# Changing a minibinder against a GntR-family transcriptional regulator

The target is a GntR-family transcriptional regulator.

Target sequence: MASEASQIGERQTWDEGPNISEQVYQKLIDLLVSGELRPGDVIVERRMASFLNASRTPVREALGRLEAERLVYKQANRGVIVSPFSTENFVNLLNVRKLLEAEAARLAAGKLTEAQIADLRAALTGLAAIAQPTLAQVWEVDNKLHGAIATASGNPLLAEMIGDLRRRTHVFNAYRSPTAQKFSDTENFTLLDAVASGDAEHARQTMIQHIERVKTALIEQLSE

Starting binder sequence: MTKTEEQMATMERAYAAIKKDYLELKKKGKLSDAEENLAWLARYLMEKMEAYYAELVVKKAKE

A model of the two together, with the target as the first chain:
């Protein structure tokens, strides 16, 4: 009969741990959020693969995901280019974030498990212990907190929209202010506590206040 | 209002705000590359909001 089961064993690579393409994707997101990749930058697959110490295939796959999310685009004879972001509607992005994330917080109130709350609190504590966090360190913890709230809302479409808006806002902020912004560590703990309390209106209002402070910080930066 | 009705109202406000911005972009006629990307994002979000709103309508009908 045909070849041994050894050919089935070679297919075992399909079941091995985390996809390298996913890991490369997350590293590319980190470069965007940190401002190391800026609007208009050209990404060459081979050079990016060398920089990330990865083969070209997972880099191409990760760039394809970024393109589907409109964080990069392909231009004939130029390669993959980091998408520009208009500043004209940044405040509107924050207004839409406010409406959607406040609703997500209301729906998520009381829905986080004790284990999830403990994990989030540990991440917030770890960030607070860093005197001068990088933009990537801030983004990682911010994304963990807001991502958990969005997921706990129970609507995958709402969570997807929130993720898109948050990603774009953070990339934009990194472009305009390449250093980590000053923010209150207490604000993140207050938001987590509000969602954990089970008080839906309190969770909603706390998220509104959080996003209004993001808007205020932007306005302050523009006045300088 | 019920929780579902509040969710529907929230989505209606977000949709109206995005649509207003989209229409103002379209009035400009010729758009820069950055403005084209923002117009695409606005349409993308409106489509997602419409889908979510449809889910809320079904949920309300079951209540």
């Amino acid at each position: 009969m045909a070849s041994e089961a050894s050919q089935i064993g070679e297919r075992q690579t399909w079941d091995e741990g985390p996809n390298i393409s996913e890991q490369v994707y997350q590293k590319l997101i980190d470069l965007l959020v940190s401002g190391e990749l800026r609007p208009g930058d050209v990404i060459v697959e081979r050079r990016m693969a060398s920089f990330l110490n990865a083969s070209r295939t997972p880099v191409r796959e990760a760039l394809g995901r970024l393109e589907a999310e409109r964080l990069v685009y392909k231009q004939a004879n130029r390669g993959v280019i980091v998408s520009p972001f208009s500043t004209e509607n940044f405040v509107n992005l924050l207004n839409v974030r406010k409406l959607l994330e406040a609703e997500a917080a209301r729906l998520a109130a009381g829905k986080l498990t004790e284990a999830q709350i403990a994990d989030l609190r540990a991440a917030l504590t770890g960030l607070a212990a860093i005197a001068q966090p990088t933009l990537a360190q801030v983004w990682e913890v911010d994304n963990k907190l807001h991502g958990a709230i969005a997921t706990a809302s129970g609507n995958p479409l709402l969570a997807e929209m929130i993720g898109d808006l948050r990603r774009r806002t953070h990339v934009f902020n990194a472009y305009r202010s390449p250093t980590a912004q000053k923010f209150s560590d207490t604000e993140n703990f207050t938001l987590l506590d509000a969602v954990a309390s089970g008080d839906a209106e309190h969770a909603r209002q706390t998220m509104i206040q959080h996003i209004e402070r993001v808007k205020t910080a932007l306005i302050e930066q523009l006045s300088e | 209002m019920t929780k579902t009705e509040e969710q529907m109202a929230t989505m209606e406000r977000a949709y109206a705000a995005i649509k207003k911005d989209y229409l103002e972009l379209k009035k400009k006629g010729k758009l820069s590359d950055a403005e084209e990307n923002l117009a695409w994002l606005a349409r993308y979000l409106m489509e997602k909001m419409e889908a979510y709103y449809a889910e809320l309508v079904v949920k309300k009908a079951k209540e």

All structures, and every judgment of whether a change helps, harms or preserves binding, are computed rather than measured.

## Candidate 1

Problem: The starting binder is the first parent. Identify the impact of M11Y+Y44K on its binding strength.

Solution: Predicted binding strength decreases sharply. In the parent, M11 on helix 1 rests against target L100, and Y44 on helix 2 hydrogen-bonds to target E160. Tyrosine may fit poorly where flexible methionine sits, but the candidate has no reliable pose, and neither change can be blamed alone.

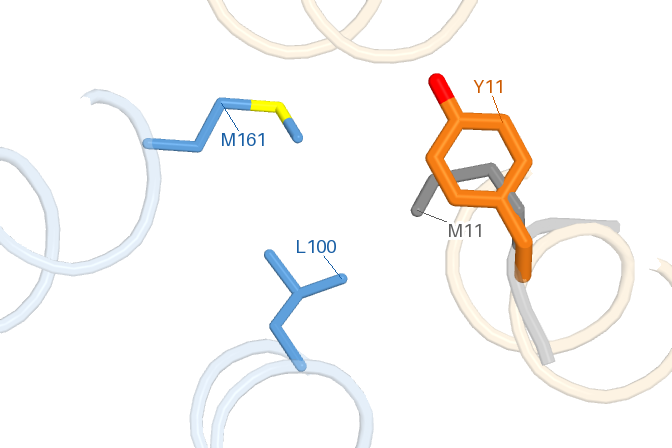
M11Y overlaid on the parent's pose, with the old side chain gray, the new one orange, and target L100 and M161 blue. These views use one predicted model apiece and draw its polar contacts as dashes; only those that persist from model to model count as bonds in the text.

## Candidate 2

Problem: Would the binder bind better or worse after K3I?

Solution: Far worse, by prediction. The parent's K3, early in helix 1, lies against target R106 and shares a backbone hydrogen bond with it. Branched isoleucine might disturb that arrangement, though the candidate's placement is too uncertain to tell.

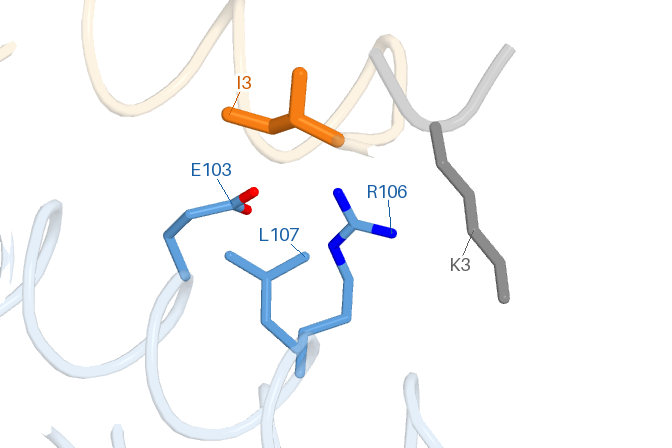
K3I overlaid on the parent's pose, beside target E103, R106 and L107.

## Candidate 3

Problem: Does M11W+R13F outperform the parent at binding?

Solution: No, it is predicted to underperform badly. The parent's M11 and R13 meet target L100 and L99, respectively. No dependable pose emerges with the aromatic replacements, perhaps because rigid rings cannot follow this leucine surface as flexible chains do.

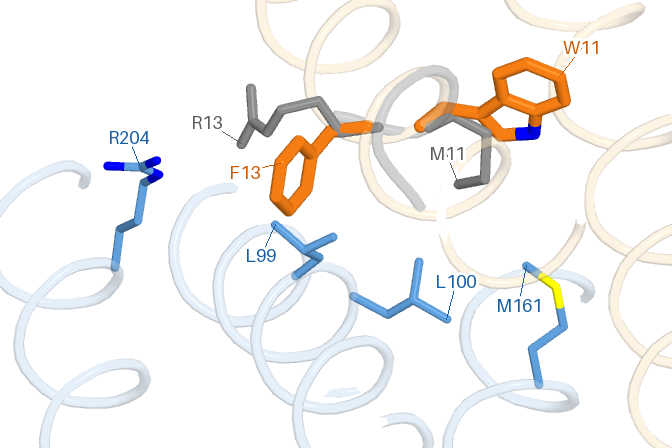
M11W+R13F overlaid on the parent's pose, with target L99, L100, M161 and R204.

## Candidate 4

Problem: Identify the impact of M49F on binding strength.

Solution: Computed binding strength decreases. The parent's M49, on helix 2, nestles against target M161. Phenylalanine is also hydrophobic, so shape may be the difficulty, but its contacts cannot be assigned with confidence.

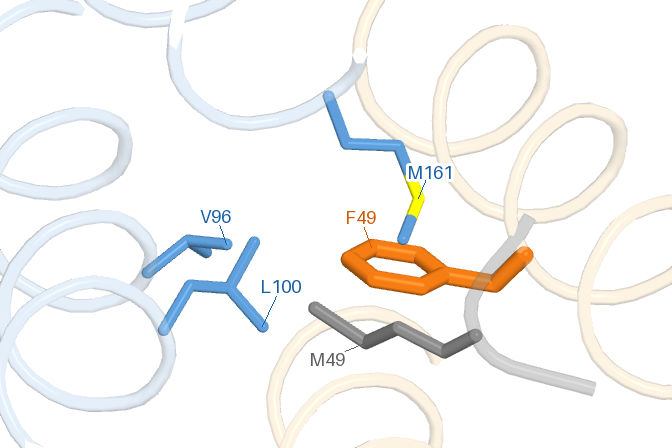
M49F with target V96, L100 and M161.

## Candidate 5

Problem: Would binding be better or worse after E6Q+R13L?

Solution: Worse, according to the prediction. On the parent's helix 1, E6 forms a salt bridge with target R106, and R13 touches target L99. Neutral glutamine cannot keep that charge pair, a plausible cost, although the pose is uncertain and R13L may contribute.

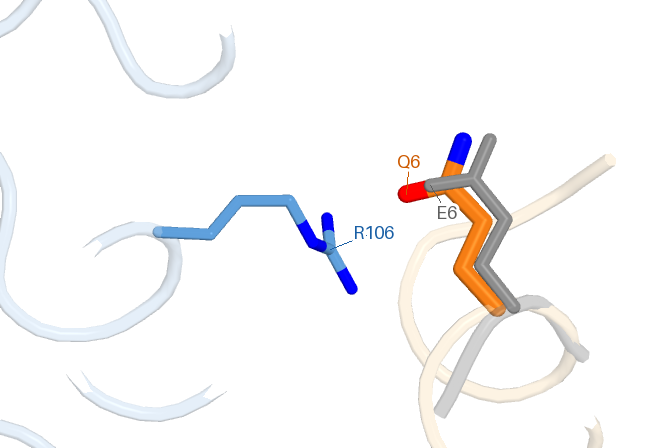
E6Q overlaid on the parent's pose, beside target R106.

## Candidate 6

Problem: Does K3R+K28Y bind more strongly than the parent?

Solution: No, it is expected to bind far more weakly. The parent's K3 contacts target R106, while its K28 pairs with target E88. Arginine keeps the charge at position 3, but tyrosine gives up the salt bridge at 28. Without a trustworthy pose, either change remains suspect.

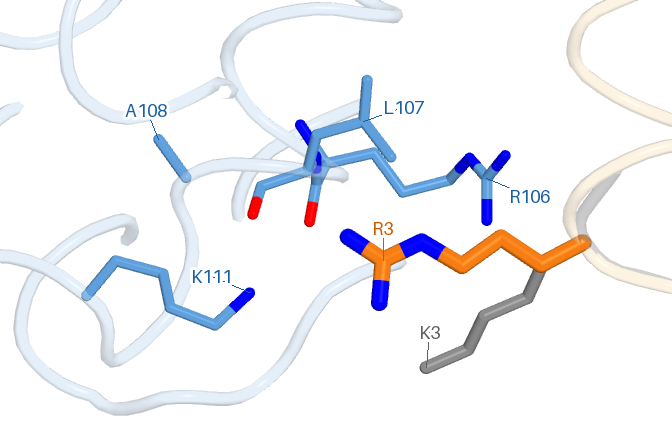
K3R overlaid on the parent's pose, near target R106, L107, A108 and K111.

## Candidate 7

Problem: Identify the effect of E6D+A14E on binding strength.

Solution: Modelled binding strength falls steeply. Aspartate shortens the binder's reach toward target R106, and glutamate puts a charge where the parent's small A14 meets target L99. Either could hurt, but no reliable pose confirms it.

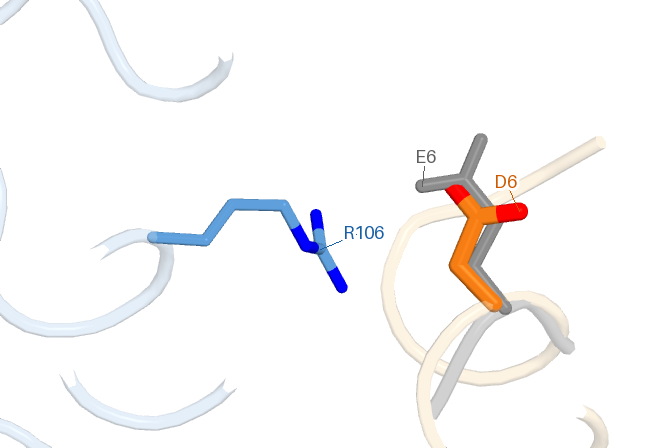
E6D overlaid on the parent's pose, beside target R106.

## Candidate 8

Problem: Would the binder fare better or worse with I18W+L41F?

Solution: Much worse, by prediction. The parent's I18 on helix 1 contacts target V96, and its L41 on helix 2 lies against target R168. Larger rings on both helices may crowd the interface, though the resulting arrangement is unresolved.

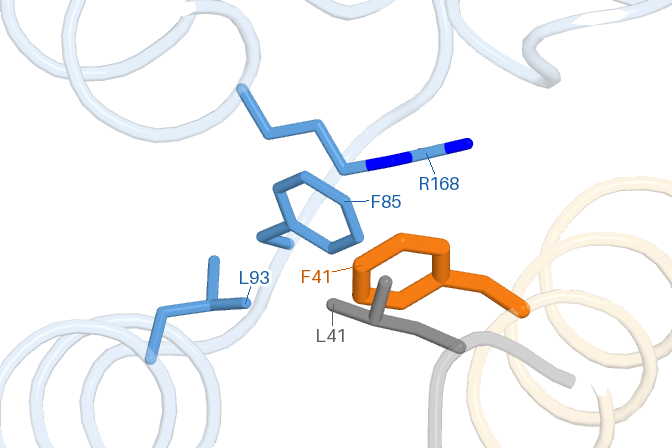
L41F with target F85, L93 and R168.

## Candidate 9

Problem: Does K48I+E55Y outperform the parent?

Solution: No, its predicted binding falls far short. On helix 2, the parent's K48 forms a salt bridge with target E160 and leans on target M161, while its E55 only grazes target N155 and L157. Losing the charge pair may matter, but the changes are not separated and the pose is doubtful.

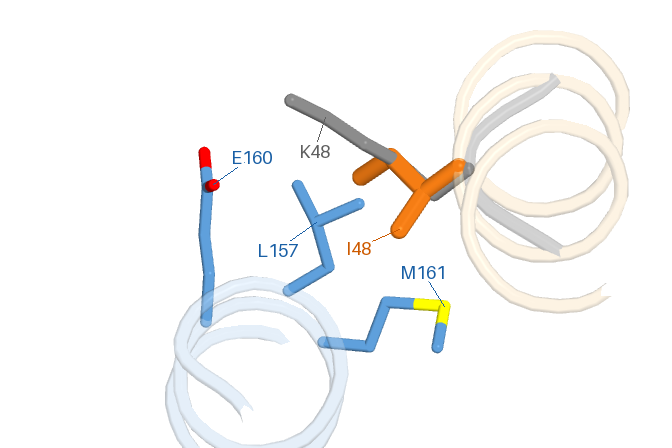
K48I overlaid on the parent's pose, with target L157, E160 and M161.

## Candidate 10

Problem: Identify the impact of K48S+Y52F on binding strength.

Solution: Predicted binding strength decreases greatly. Serine cannot form the salt bridge to target E160, and phenylalanine removes the hydroxyl from a ring that meets target N155. The candidate cannot be placed reliably. Both candidates lacking K48 fare poorly, which suggests, without proving, that this lysine matters.

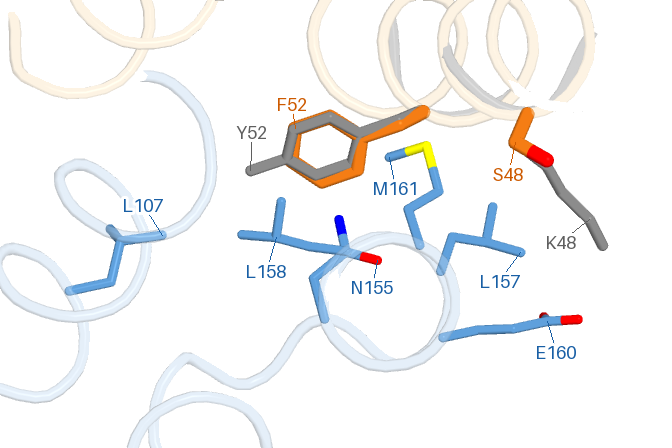
K48S+Y52F overlaid on the parent's pose, with target residues including N155, E160 and M161.

## Candidate 11

Problem: Would the binder bind better or worse after A42L+Y44R?

Solution: Far better, by prediction, and this candidate becomes the parent. On helix 2, position 44 trades a hydrogen bond with target E160 for a salt bridge with target D164. The binder's A42 has no steady contact, whereas L42 brushes target L93. Elsewhere, binder M11, D21 and L38 gain contacts with target M161, N89 and S86, respectively.

Long, positive arginine plausibly suits this acidic stretch, and leucine may help seat the helices, but neither earns the credit alone. Lysine at 44 fares badly alongside M11Y, so a positive charge there is no guarantee.

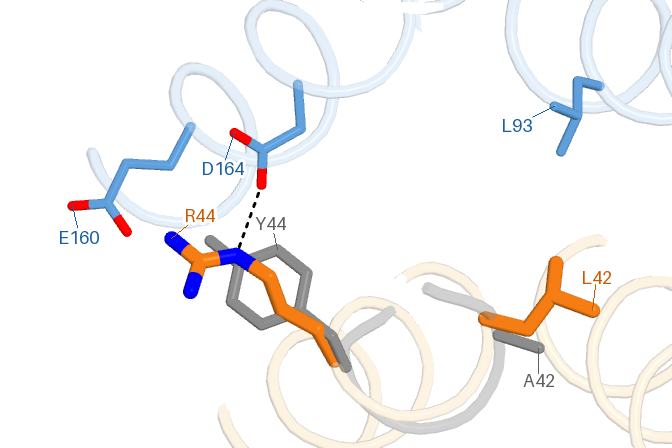
A42L+Y44R with target L93, E160 and D164.

## Candidate 12

Problem: Does adding D33K outperform the parent, which now carries A42L+Y44R?

Solution: No, it is predicted to underperform. The parent's D33, early in helix 2, scarcely reaches target P84, while lysine lies against target Y73 and P84. However, binder N37 loses its hydrogen bond to the target's P84 backbone, and binder M11 loses contact with target M161. The new packing apparently fails to compensate.

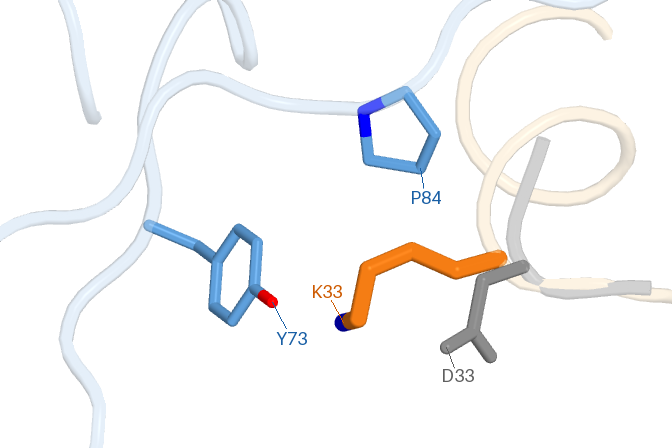
D33K with target Y73 and P84.

## Candidate 13

Problem: Identify the effect of L41E on binding strength.

Solution: Computed binding strength drops sharply. The parent's L41 rests against target R168, so glutamate might seem a natural partner, yet no credible pose results. Target L93 and L165 are also nearby, and burying a charge among them is probably costly.

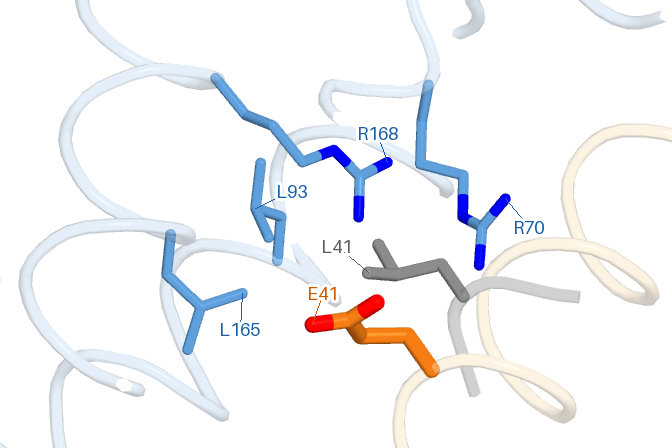
L41E with target R70, L93, L165 and R168.

## Candidate 14

Problem: Would binding be better or worse after N37H?

Solution: Neither: predicted binding is similar, and the parent stays. On helix 2, histidine exchanges the hydrogen bond to the target's P84 backbone for contact with target R70, and the pose shifts. Binder Q7 gains a hydrogen bond to the target's G154 backbone, and binder R13 pairs with target E103 but approaches the like-charged target R106. Binder T10 loses target L99, and binder M11 loses target L100 and M161. The gains and losses seem to cancel.

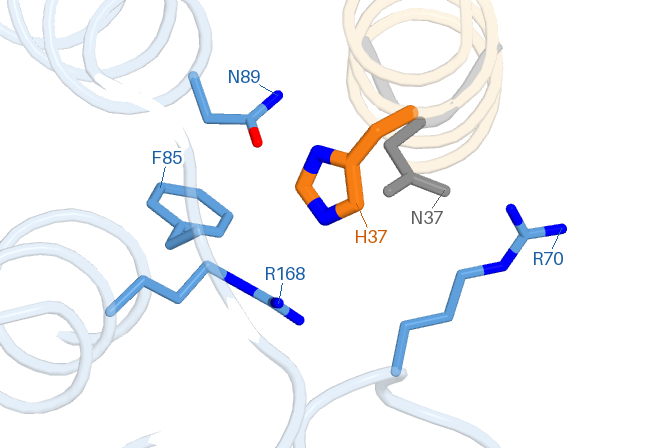
N37H with the parent overlaid on the new pose, near target R70, F85, N89 and R168.

## Candidate 15

Problem: Does D21N outperform the parent at binding?

Solution: No, it is predicted to underperform by a wide margin. The parent's D21, on helix 1, sits against target N89 and N92 and hydrogen-bonds to both. Asparagine merely skims target N92, and binder E55 also loses a hydrogen bond to target N155. A carboxylate, with two accepting oxygens, probably suits the target's paired amides better.

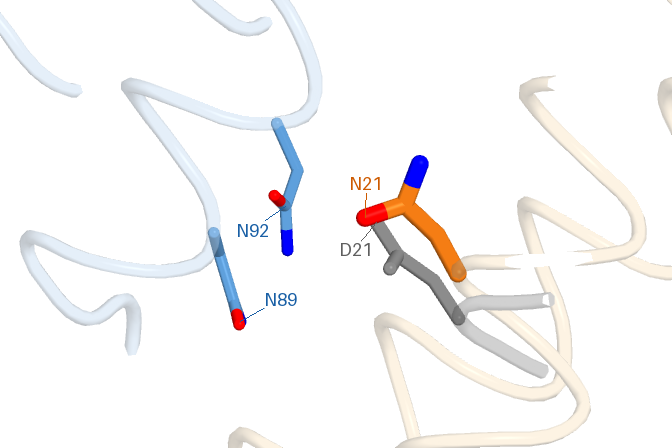
D21N with target N89 and N92.

## Candidate 16

Problem: Identify the impact of I18V on binding strength.

Solution: Predicted binding strength increases, and the change is kept. Both isoleucine and valine on helix 1 contact target V96, so the contacts do not explain the gain. A smaller side chain may fit more easily, consistent with the poor showing of I18W+L41F.

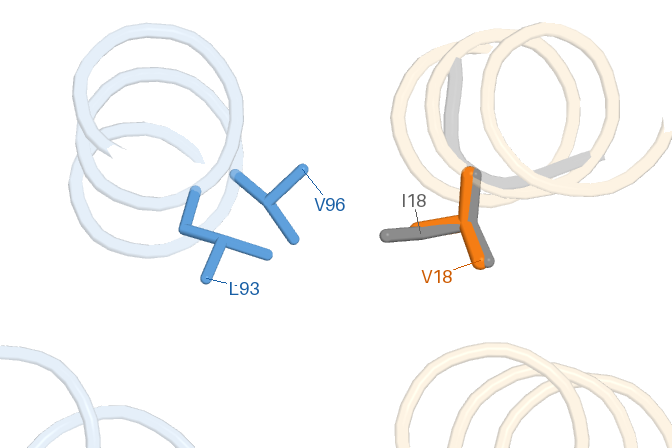
I18V with target L93 and V96.

## What this target wants from a binder

The best design carries I18V+A42L+Y44R. Its interface is modelled with confidence, and it is predicted to bind far better than the starting binder.

Final sequence: MTKTEEQMATMERAYAAVKKDYLELKKKGKLSDAEENLAWLLRRLMEKMEAYYAELVVKKAKE

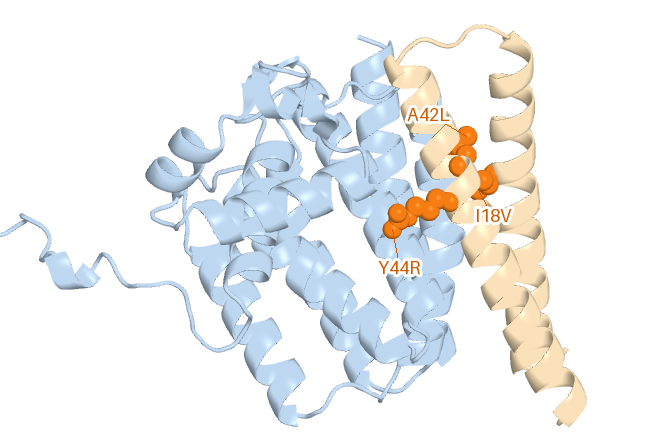
The final complex, with the target pale blue, the binder pale orange, and the I18V+A42L+Y44R side chains as orange spheres.

On helix 1, the predictions favor compact valine at 18 against target V96 and aspartate at 21 by target N92. They also support keeping flexible M11 against target L100, and E6 and K28 for salt bridges with target R106 and E88, although those positions are tested only in paired changes.

On helix 2, they favor positive R44 and K48 facing the target's acidic E160 and D164, with L42 accompanying R44. Hydrophobic, nonaromatic L38, L41, L45 and M49 cover target F85, L93, M161 and L165. Binder N37 and W40 meet the target around P84 and R70, while binder Y52 and E55 engage target N155.

The predictions favor avoiding glutamate at binder position 41, asparagine at 21, phenylalanine at 49, isoleucine at 3 and lysine at 33. Paired changes also argue, less directly, against bulky rings at 11 and 18.